# Mutating a nanobody against CyaY

The target is the bacterial iron-sulfur cluster assembly protein CyaY: MDSQEYTRLADACLDRVTDWLEPFDPDEVDFSTADGVVKIEFPDGATYVLNRQAGASQMWLAAGVSAWHYNWTGSSWSDDRDGHDLFENLSRVMSEKLGRKVSL

The starting binder is a nanobody of 124 residues: EVQLLESGGGEVQPGGSLRLSCAASGFTISSYGMSWYRQAPGKQREWVSTISWNGYIFYAESVKGRFTISRDNAKNTLYLQMSSLRAEDTAVYYCAKSVYKGGDRPRGGRRYYWGQGTLVTVKP

The site on CyaY includes a helix bearing Asp15, Arg16, Asp19 and Glu22, a loop around Pro23, a strand with Asp30 and Phe31, and the C-terminal tail. Numbering is sequential along each chain and follows no antibody scheme. All structures and binding effects here are computed, not measured.

In the starting binder's CDR2 loop, Ser52, Tyr56 and Phe58 lie against the target helix. In CDR3, Arg105 and Arg107 form salt bridges with target Glu22 and Glu41, respectively. Framework Trp47 rests on target Pro23, while framework Glu61 and Lys64 reach the tail. Each trial is compared with the best design so far, called the working design.

## Trial 1: R105E+R110E

The R105E+R110E variant is predicted to lose much of its affinity. Binder Arg105 normally pairs with target Glu22 and lies against Phe31, while binder Arg110 grazes target Asp25. The variant cannot be placed reliably, plausibly because the new glutamates repel this acidic surface.

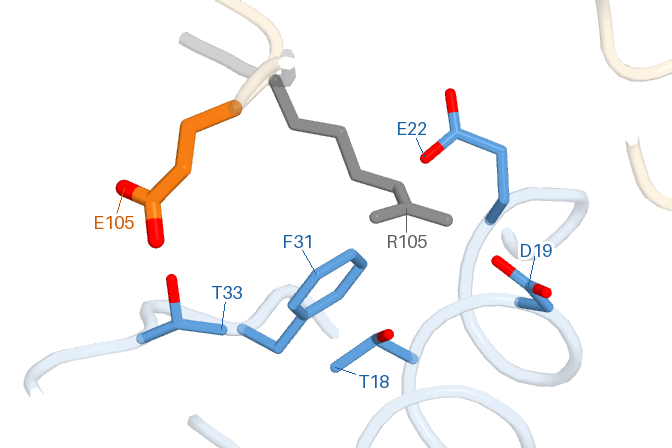
R105E near target Glu22 and Phe31, with the variant overlaid on the earlier pose, the old side chain gray, the new one orange and target residues blue. Here and below, any dashes link polar atoms that lie close in one sampled model; some don't hold up in repeat predictions, and the text doesn't count them.

## Trial 2: Y56H+R105N

Y56H+R105N is predicted to bind more loosely than the working design. Binder Tyr56 hydrogen-bonds to the backbone of target Ala12 and leans on Arg16. Histidine offers a smaller ring there, and asparagine at binder position 105 cannot form a salt bridge. No dependable pose emerges, and either mutation could be responsible.

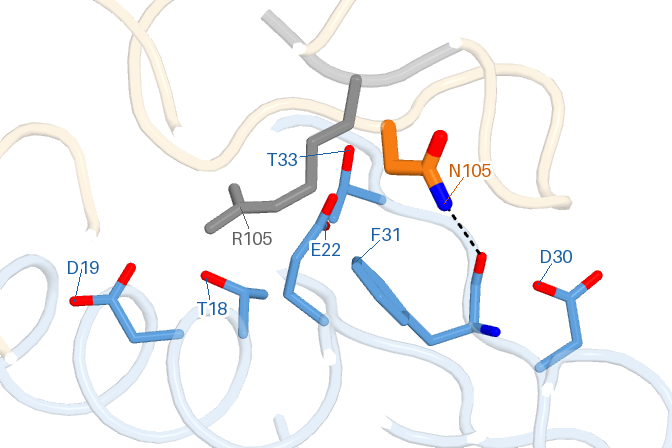
R105N beside target Glu22, Asp30 and Phe31.

## Trial 3: R105Q

Under R105Q, modelled binding is severely impaired. Glutamine is polar and fairly long, but lacks the charge that pairs binder Arg105 with target Glu22. Although the variant's pose is uncertain, this lone mutation suggests that arginine's charge or reach matters.

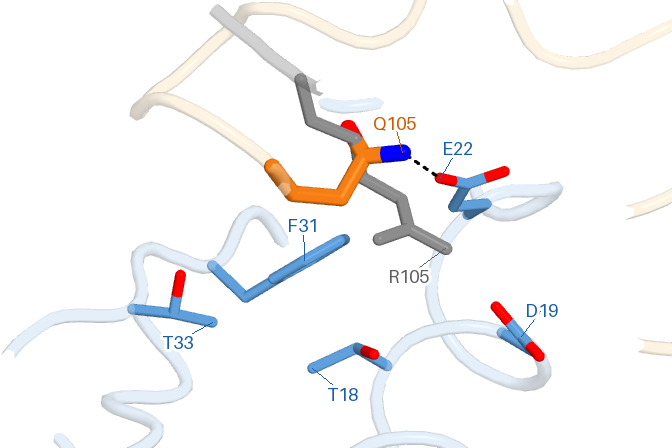
R105Q beside target Glu22 and Phe31.

## Trial 4: S98N

With S98N, the binder is expected to bind far more weakly than the working design. Binder Ser98, in CDR3, only brushes target Glu22, and the variant has no reliable pose. So slight a contact does not explain the loss.

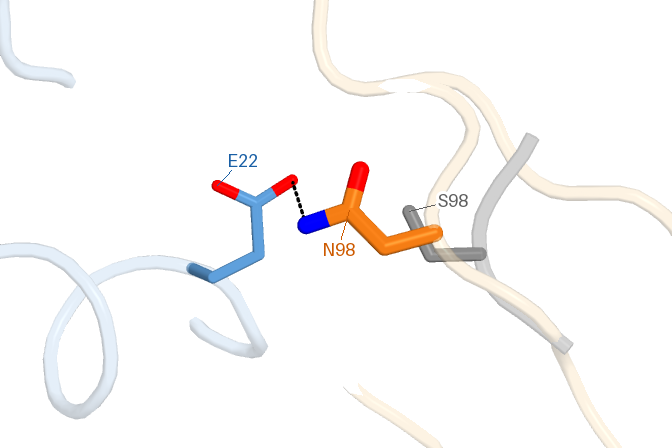
S98N beside target Glu22.

## Trial 5: S52P

The S52P variant is predicted to lose a great deal of affinity. Binder Ser52 sits against target Asp19 and hydrogen-bonds to it. Proline removes the hydroxyl and restricts the backbone, either of which might explain why no convincing complex forms.

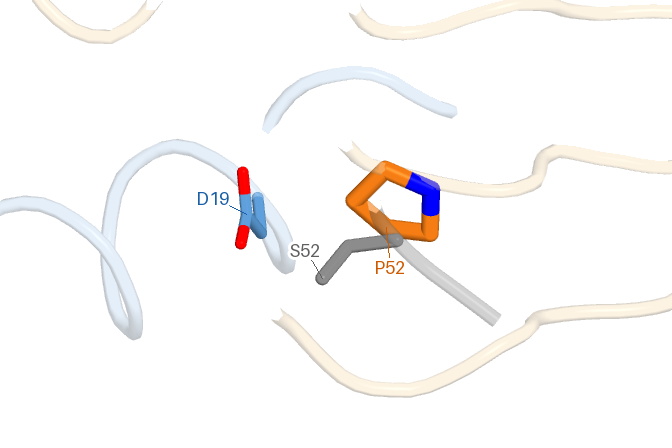
S52P beside target Asp19.

## Trial 6: N54H

N54H is computed to bind far more tightly than the working design. Binder Asn54, in CDR2, hardly reaches target Asp15 and Asp19, whereas histidine lies against both and hydrogen-bonds to Asp19. Its compact polar ring seems to suit these carboxylates, which sit one helical turn apart. N54H is carried forward.

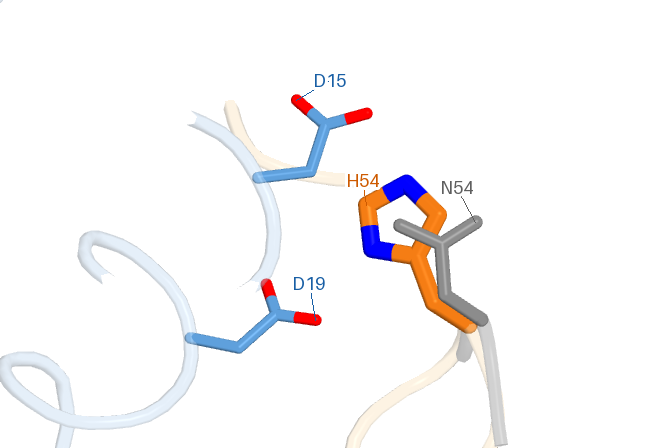
N54H beside target Asp15 and Asp19.

## Trial 7: Y56N+R105V

Under Y56N+R105V, predicted binding is greatly impaired. In the working design, binder Tyr56 now covers target Asp15, Arg16 and Asp19, and binder Arg105 pairs with target Asp30 while resting on Phe31. The shorter replacements probably sacrifice packing and charge pairing, though the variant's placement is unclear.

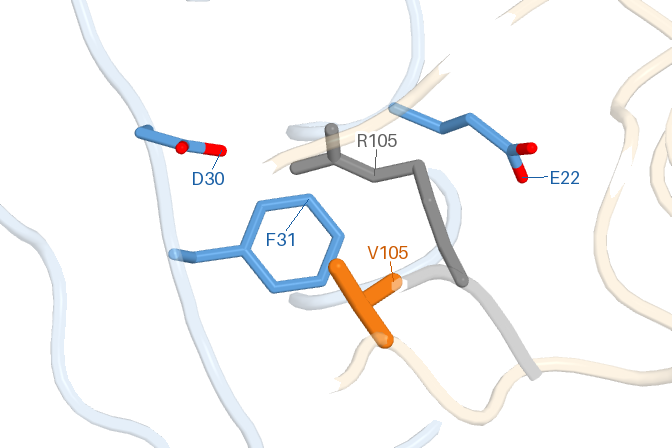
R105V beside target Glu22, Asp30 and Phe31.

## Trial 8: T50E+R107H

The T50E+R107H binder is expected to bind much more weakly than the working design. Binder Thr50 lightly touches target Pro23, and binder Arg107 pairs with target Glu41. Glutamate may bury a charge beside the proline, and the mostly neutral histidine may give up the salt bridge. No trustworthy pose supports either idea over the other.

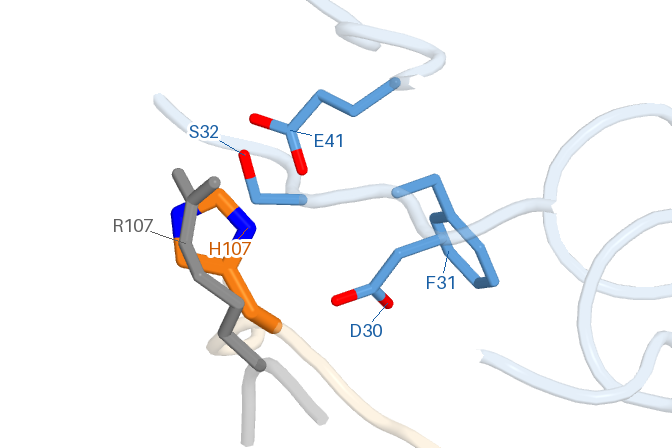
R107H beside target Asp30 and Glu41.

## Trial 9: S98N+R107K

The S98N+R107K variant is predicted to gain affinity. Binder Lys107 keeps the salt bridge to target Glu41. Binder Ser98 by now hydrogen-bonds to target Glu22, which asparagine only skims, but binder Arg110 gains packing against target Pro23, Phe24 and Asp25.

S98N alone fares very poorly in trial 4, so its effect may depend on the binder's His54 or Lys107. Neither new mutation can be credited separately, and both are carried forward.

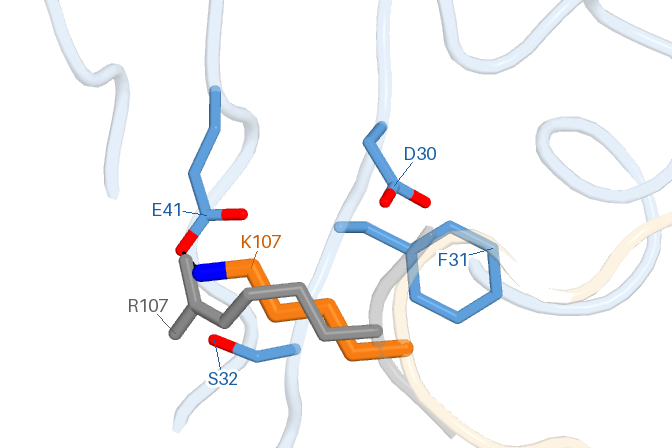
R107K beside target Asp30 and Glu41.

## Trial 10: H54Y

H54Y is modelled as a much looser binder than the working design. It removes the histidine that fits against target Asp15 and hydrogen-bonds to Asp19, and no clear binding mode results. Tyrosine may be too bulky here, and it cannot take on a positive charge as histidine can.

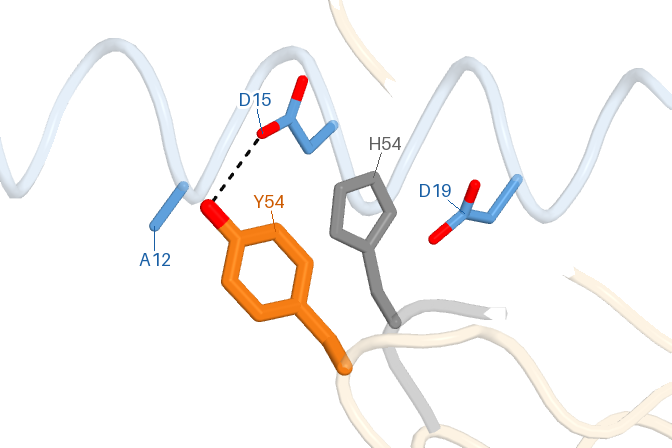
H54Y beside target Ala12, Asp15 and Asp19.

## Trial 11: H54R+K107R

Under H54R+K107R, predicted binding is roughly preserved. Binder Arg54 keeps histidine's packing against target Asp15 and Asp19 and forms salt bridges with them. Binder position 107 pairs with target Glu41 as either lysine or arginine. The added charge pairing brings no evident net gain, so the working design stays.

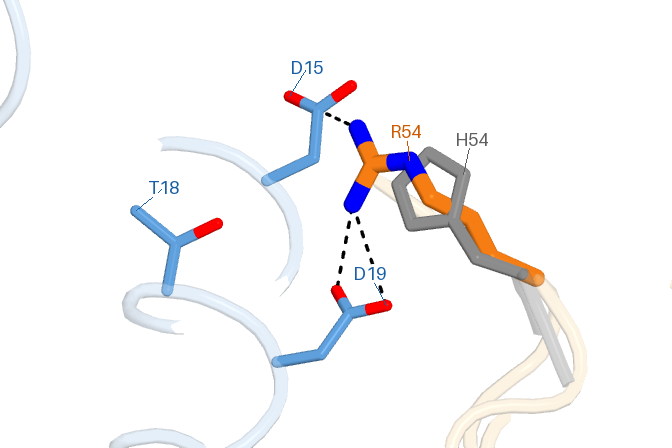
H54R beside target Asp15, Thr18 and Asp19.

## Trial 12: W53R+D104S

With W53R+D104S, the binder is expected to bind more strongly than the working design. Binder Trp53 grazes target Asp19, while its replacement has no stable partner. Binder Asp104 has none either, and serine there just reaches target Thr33.

The larger changes lie elsewhere. Binder Arg105 gains hydrogen bonds to the backbone of target Glu22 and Phe24, plus packing against Pro26. Meanwhile binder Lys107 loses its salt bridge, and binder Gly108 and Arg110 lose hydrogen bonds to the target. Both mutations make the binder more positive, which may suit the acidic site, but their shares are unknown. Both are carried forward.

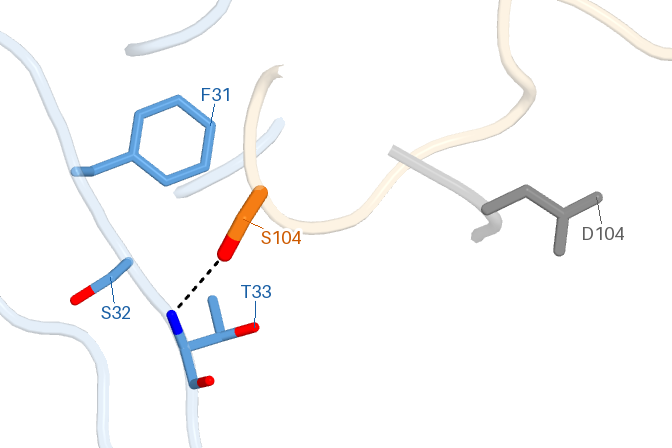
D104S near target Phe31, Ser32 and Thr33, with the earlier binder overlaid on the variant's pose.

## Trial 13: S52D+R111S

The S52D+R111S variant is predicted to lose affinity sharply. Aspartate at binder position 52 would face a like charge in target Asp19, serine's hydrogen-bond partner. R111S removes a side chain that bonds to the backbone of target Glu22 and rests on Pro26. Either could be costly, and the variant's pose is unresolved.

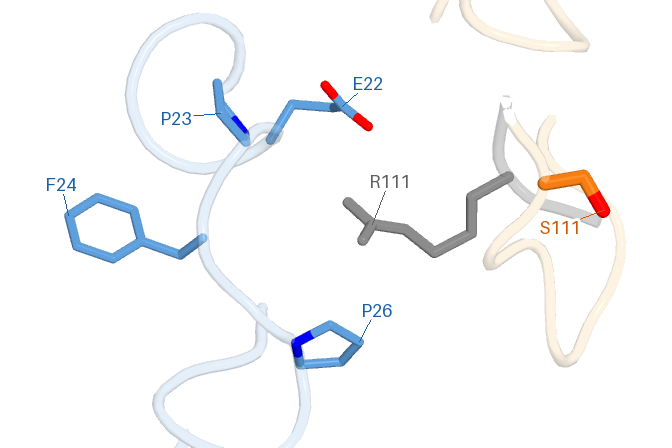
R111S near target Glu22 and Pro26, with the variant overlaid on the earlier pose.

## Trial 14: S104Y+R105M

S104Y+R105M is computed to bind far more loosely than the working design. Binder Arg105 hydrogen-bonds to the target backbone at Leu21, Glu22 and Phe24, pairs with Asp30, and lies against Glu22, Pro26 and Phe31. Methionine holds none of these contacts, probably because it lacks the charged, hydrogen-donating tip. Binder Tyr104 gives up serine's light touch on target Thr33, and binder Tyr112 loses its hydrogen bond to target Glu22.

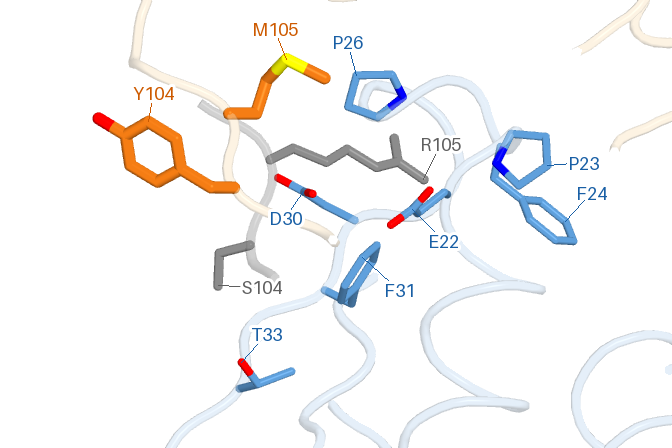
R105M and S104Y among target Glu22, Pro26, Asp30, Phe31 and Thr33.

## Trial 15: N98R

Under N98R, modelled binding is heavily impaired. In the working design, binder Asn98 hydrogen-bonds to target Glu22. Arginine instead reaches target Pro26 and Phe31 and pairs with Asp30, and the pose shifts. New contacts form around target Glu22 and Pro23, but binder Tyr56, Phe58 and Glu61 lose their packing against target Asp15, Arg16 and Lys101, respectively. The new salt bridge apparently cannot repay that disruption.

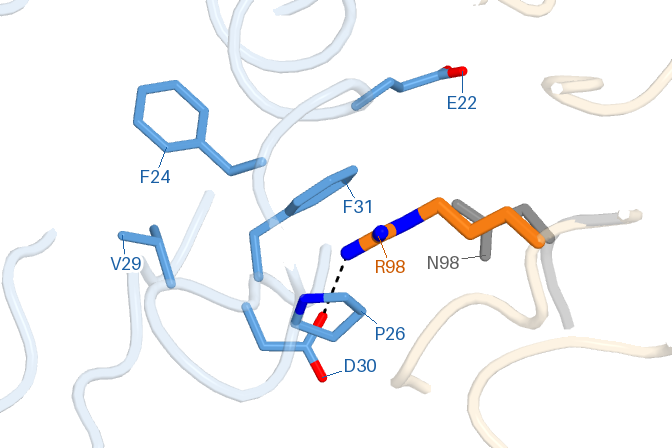
N98R near target Glu22, Pro26, Asp30 and Phe31, with the earlier binder overlaid on the variant's pose.

## Trial 16: S104R

The S104R binder is expected to bind about as strongly as the working design. Where serine merely brushes target Thr33, arginine pairs with Asp30 and Glu41, hydrogen-bonds to the Phe31 backbone, and lies against Phe31 and Ser32. However, binder Arg105 loses its packing against target Phe31, which may offset the gains. The mutation is not kept.

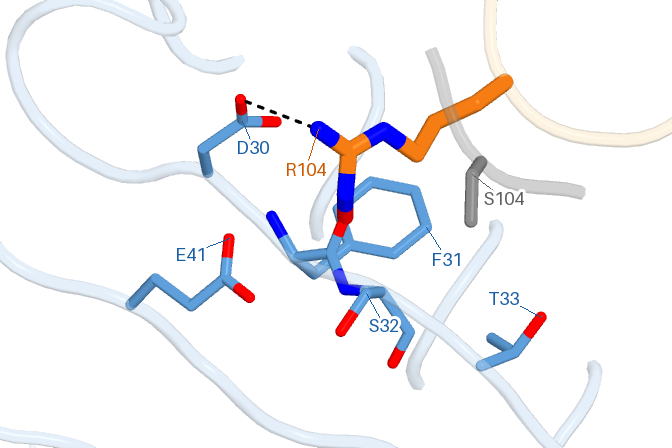
S104R beside target Asp30, Phe31, Ser32 and Glu41.

## Trial 17: H54R

The H54R variant is predicted to lose affinity. Arginine again forms salt bridges with target Asp15 and Asp19, but this time lacks histidine's packing against Asp19. That packing survives in trial 11, where the surrounding sequence differs and predicted binding holds level. Close fit may therefore matter more here than charge.

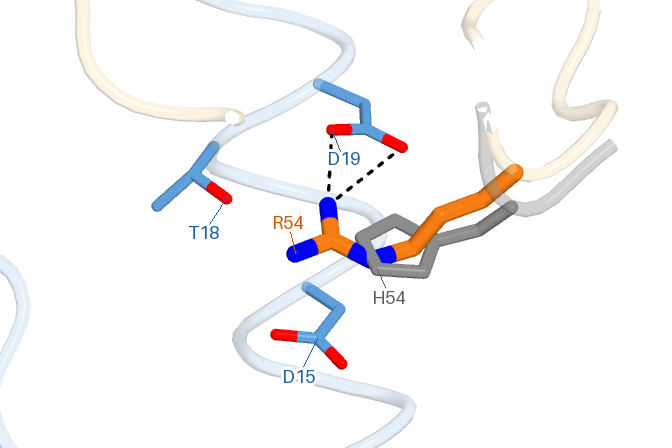
H54R with target Asp15, Thr18 and Asp19.

## Trial 18: Y56Q

Y56Q is modelled as a far looser binder than the working design. Tyrosine's packing against target Asp15 and Arg16 gives way to a hydrogen bond with Arg16. Farther off, binder Arg105 loses its hold on target Phe24 and Pro26, and binder Tyr112 moves its hydrogen bond to the backbone of target Glu22. A flexible amide seems a poor substitute for a broad ring on this helix.

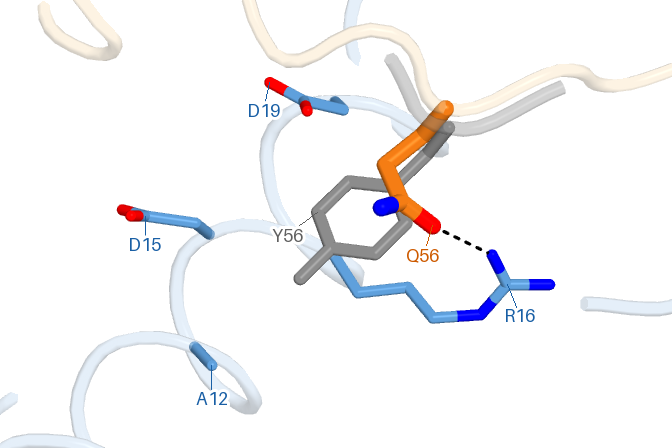
Y56Q beside target Asp15, Arg16 and Asp19.

## Trial 19: Y100G+S104Y

Under Y100G+S104Y, predicted binding is impaired. Binder position 100 has no lasting target contact before or after, and position 104 trades a faint touch on target Thr33 for one on Glu22. These contacts do not explain the result, though glycine might make CDR3 more flexible.

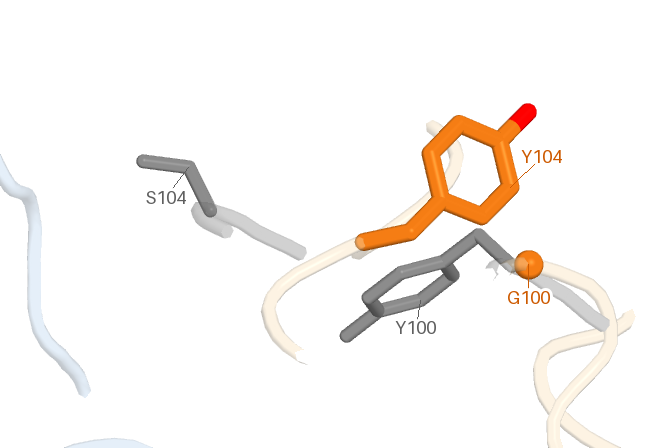
S104Y and Y100G, with the earlier binder overlaid on the variant's pose and no target residue near enough to draw.

## The resulting design

The best design comes from trial 12 and carries W53R+N54H+S98N+D104S+R107K. Its interface is modelled with confidence, and it is predicted to bind far more strongly than the starting nanobody.

Its sequence is: EVQLLESGGGEVQPGGSLRLSCAASGFTISSYGMSWYRQAPGKQREWVSTISRHGYIFYAESVKGRFTISRDNAKNTLYLQMSSLRAEDTAVYYCAKNVYKGGSRPKGGRRYYWGQGTLVTVKP

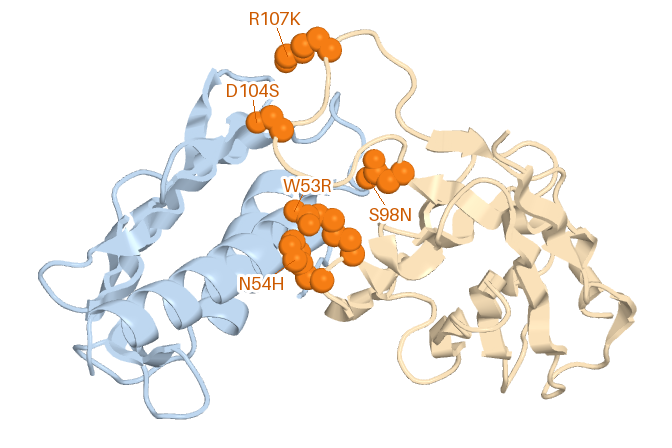
The whole final complex, with the target pale blue, the binder pale orange and the side chains that differ from the start as orange spheres.

## What CyaY wants from a binder

Along the target helix, the predictions favor a close-fitting CDR2. Small, polar Ser52 and the compact ring of His54 hydrogen-bond to target Asp19, while the binder's aromatic Tyr56 and Phe58 cover the helix around target Arg16.

In CDR3, they favor arginine at position 105, where it engages the target loop's backbone as well as Asp30 and Phe31. Every variant lacking it fares worse. The binder's hydrogen-bond donors Asn98, Arg111 and Tyr112 gather around target Glu22. Binder Tyr37, Trp47 and Thr50 meet target Pro23, and binder Glu61 and Lys64 hold the target's tail, although the framework positions are untested.

The predictions disfavor variants that add acidic residues facing this acidic site, as well as proline at binder position 52, tyrosine at 54, glutamine at 56 and arginine at 98. Extra positive charge at the edge of the interface may help, but new salt bridges bring no predicted gain when existing packing is lost along the way.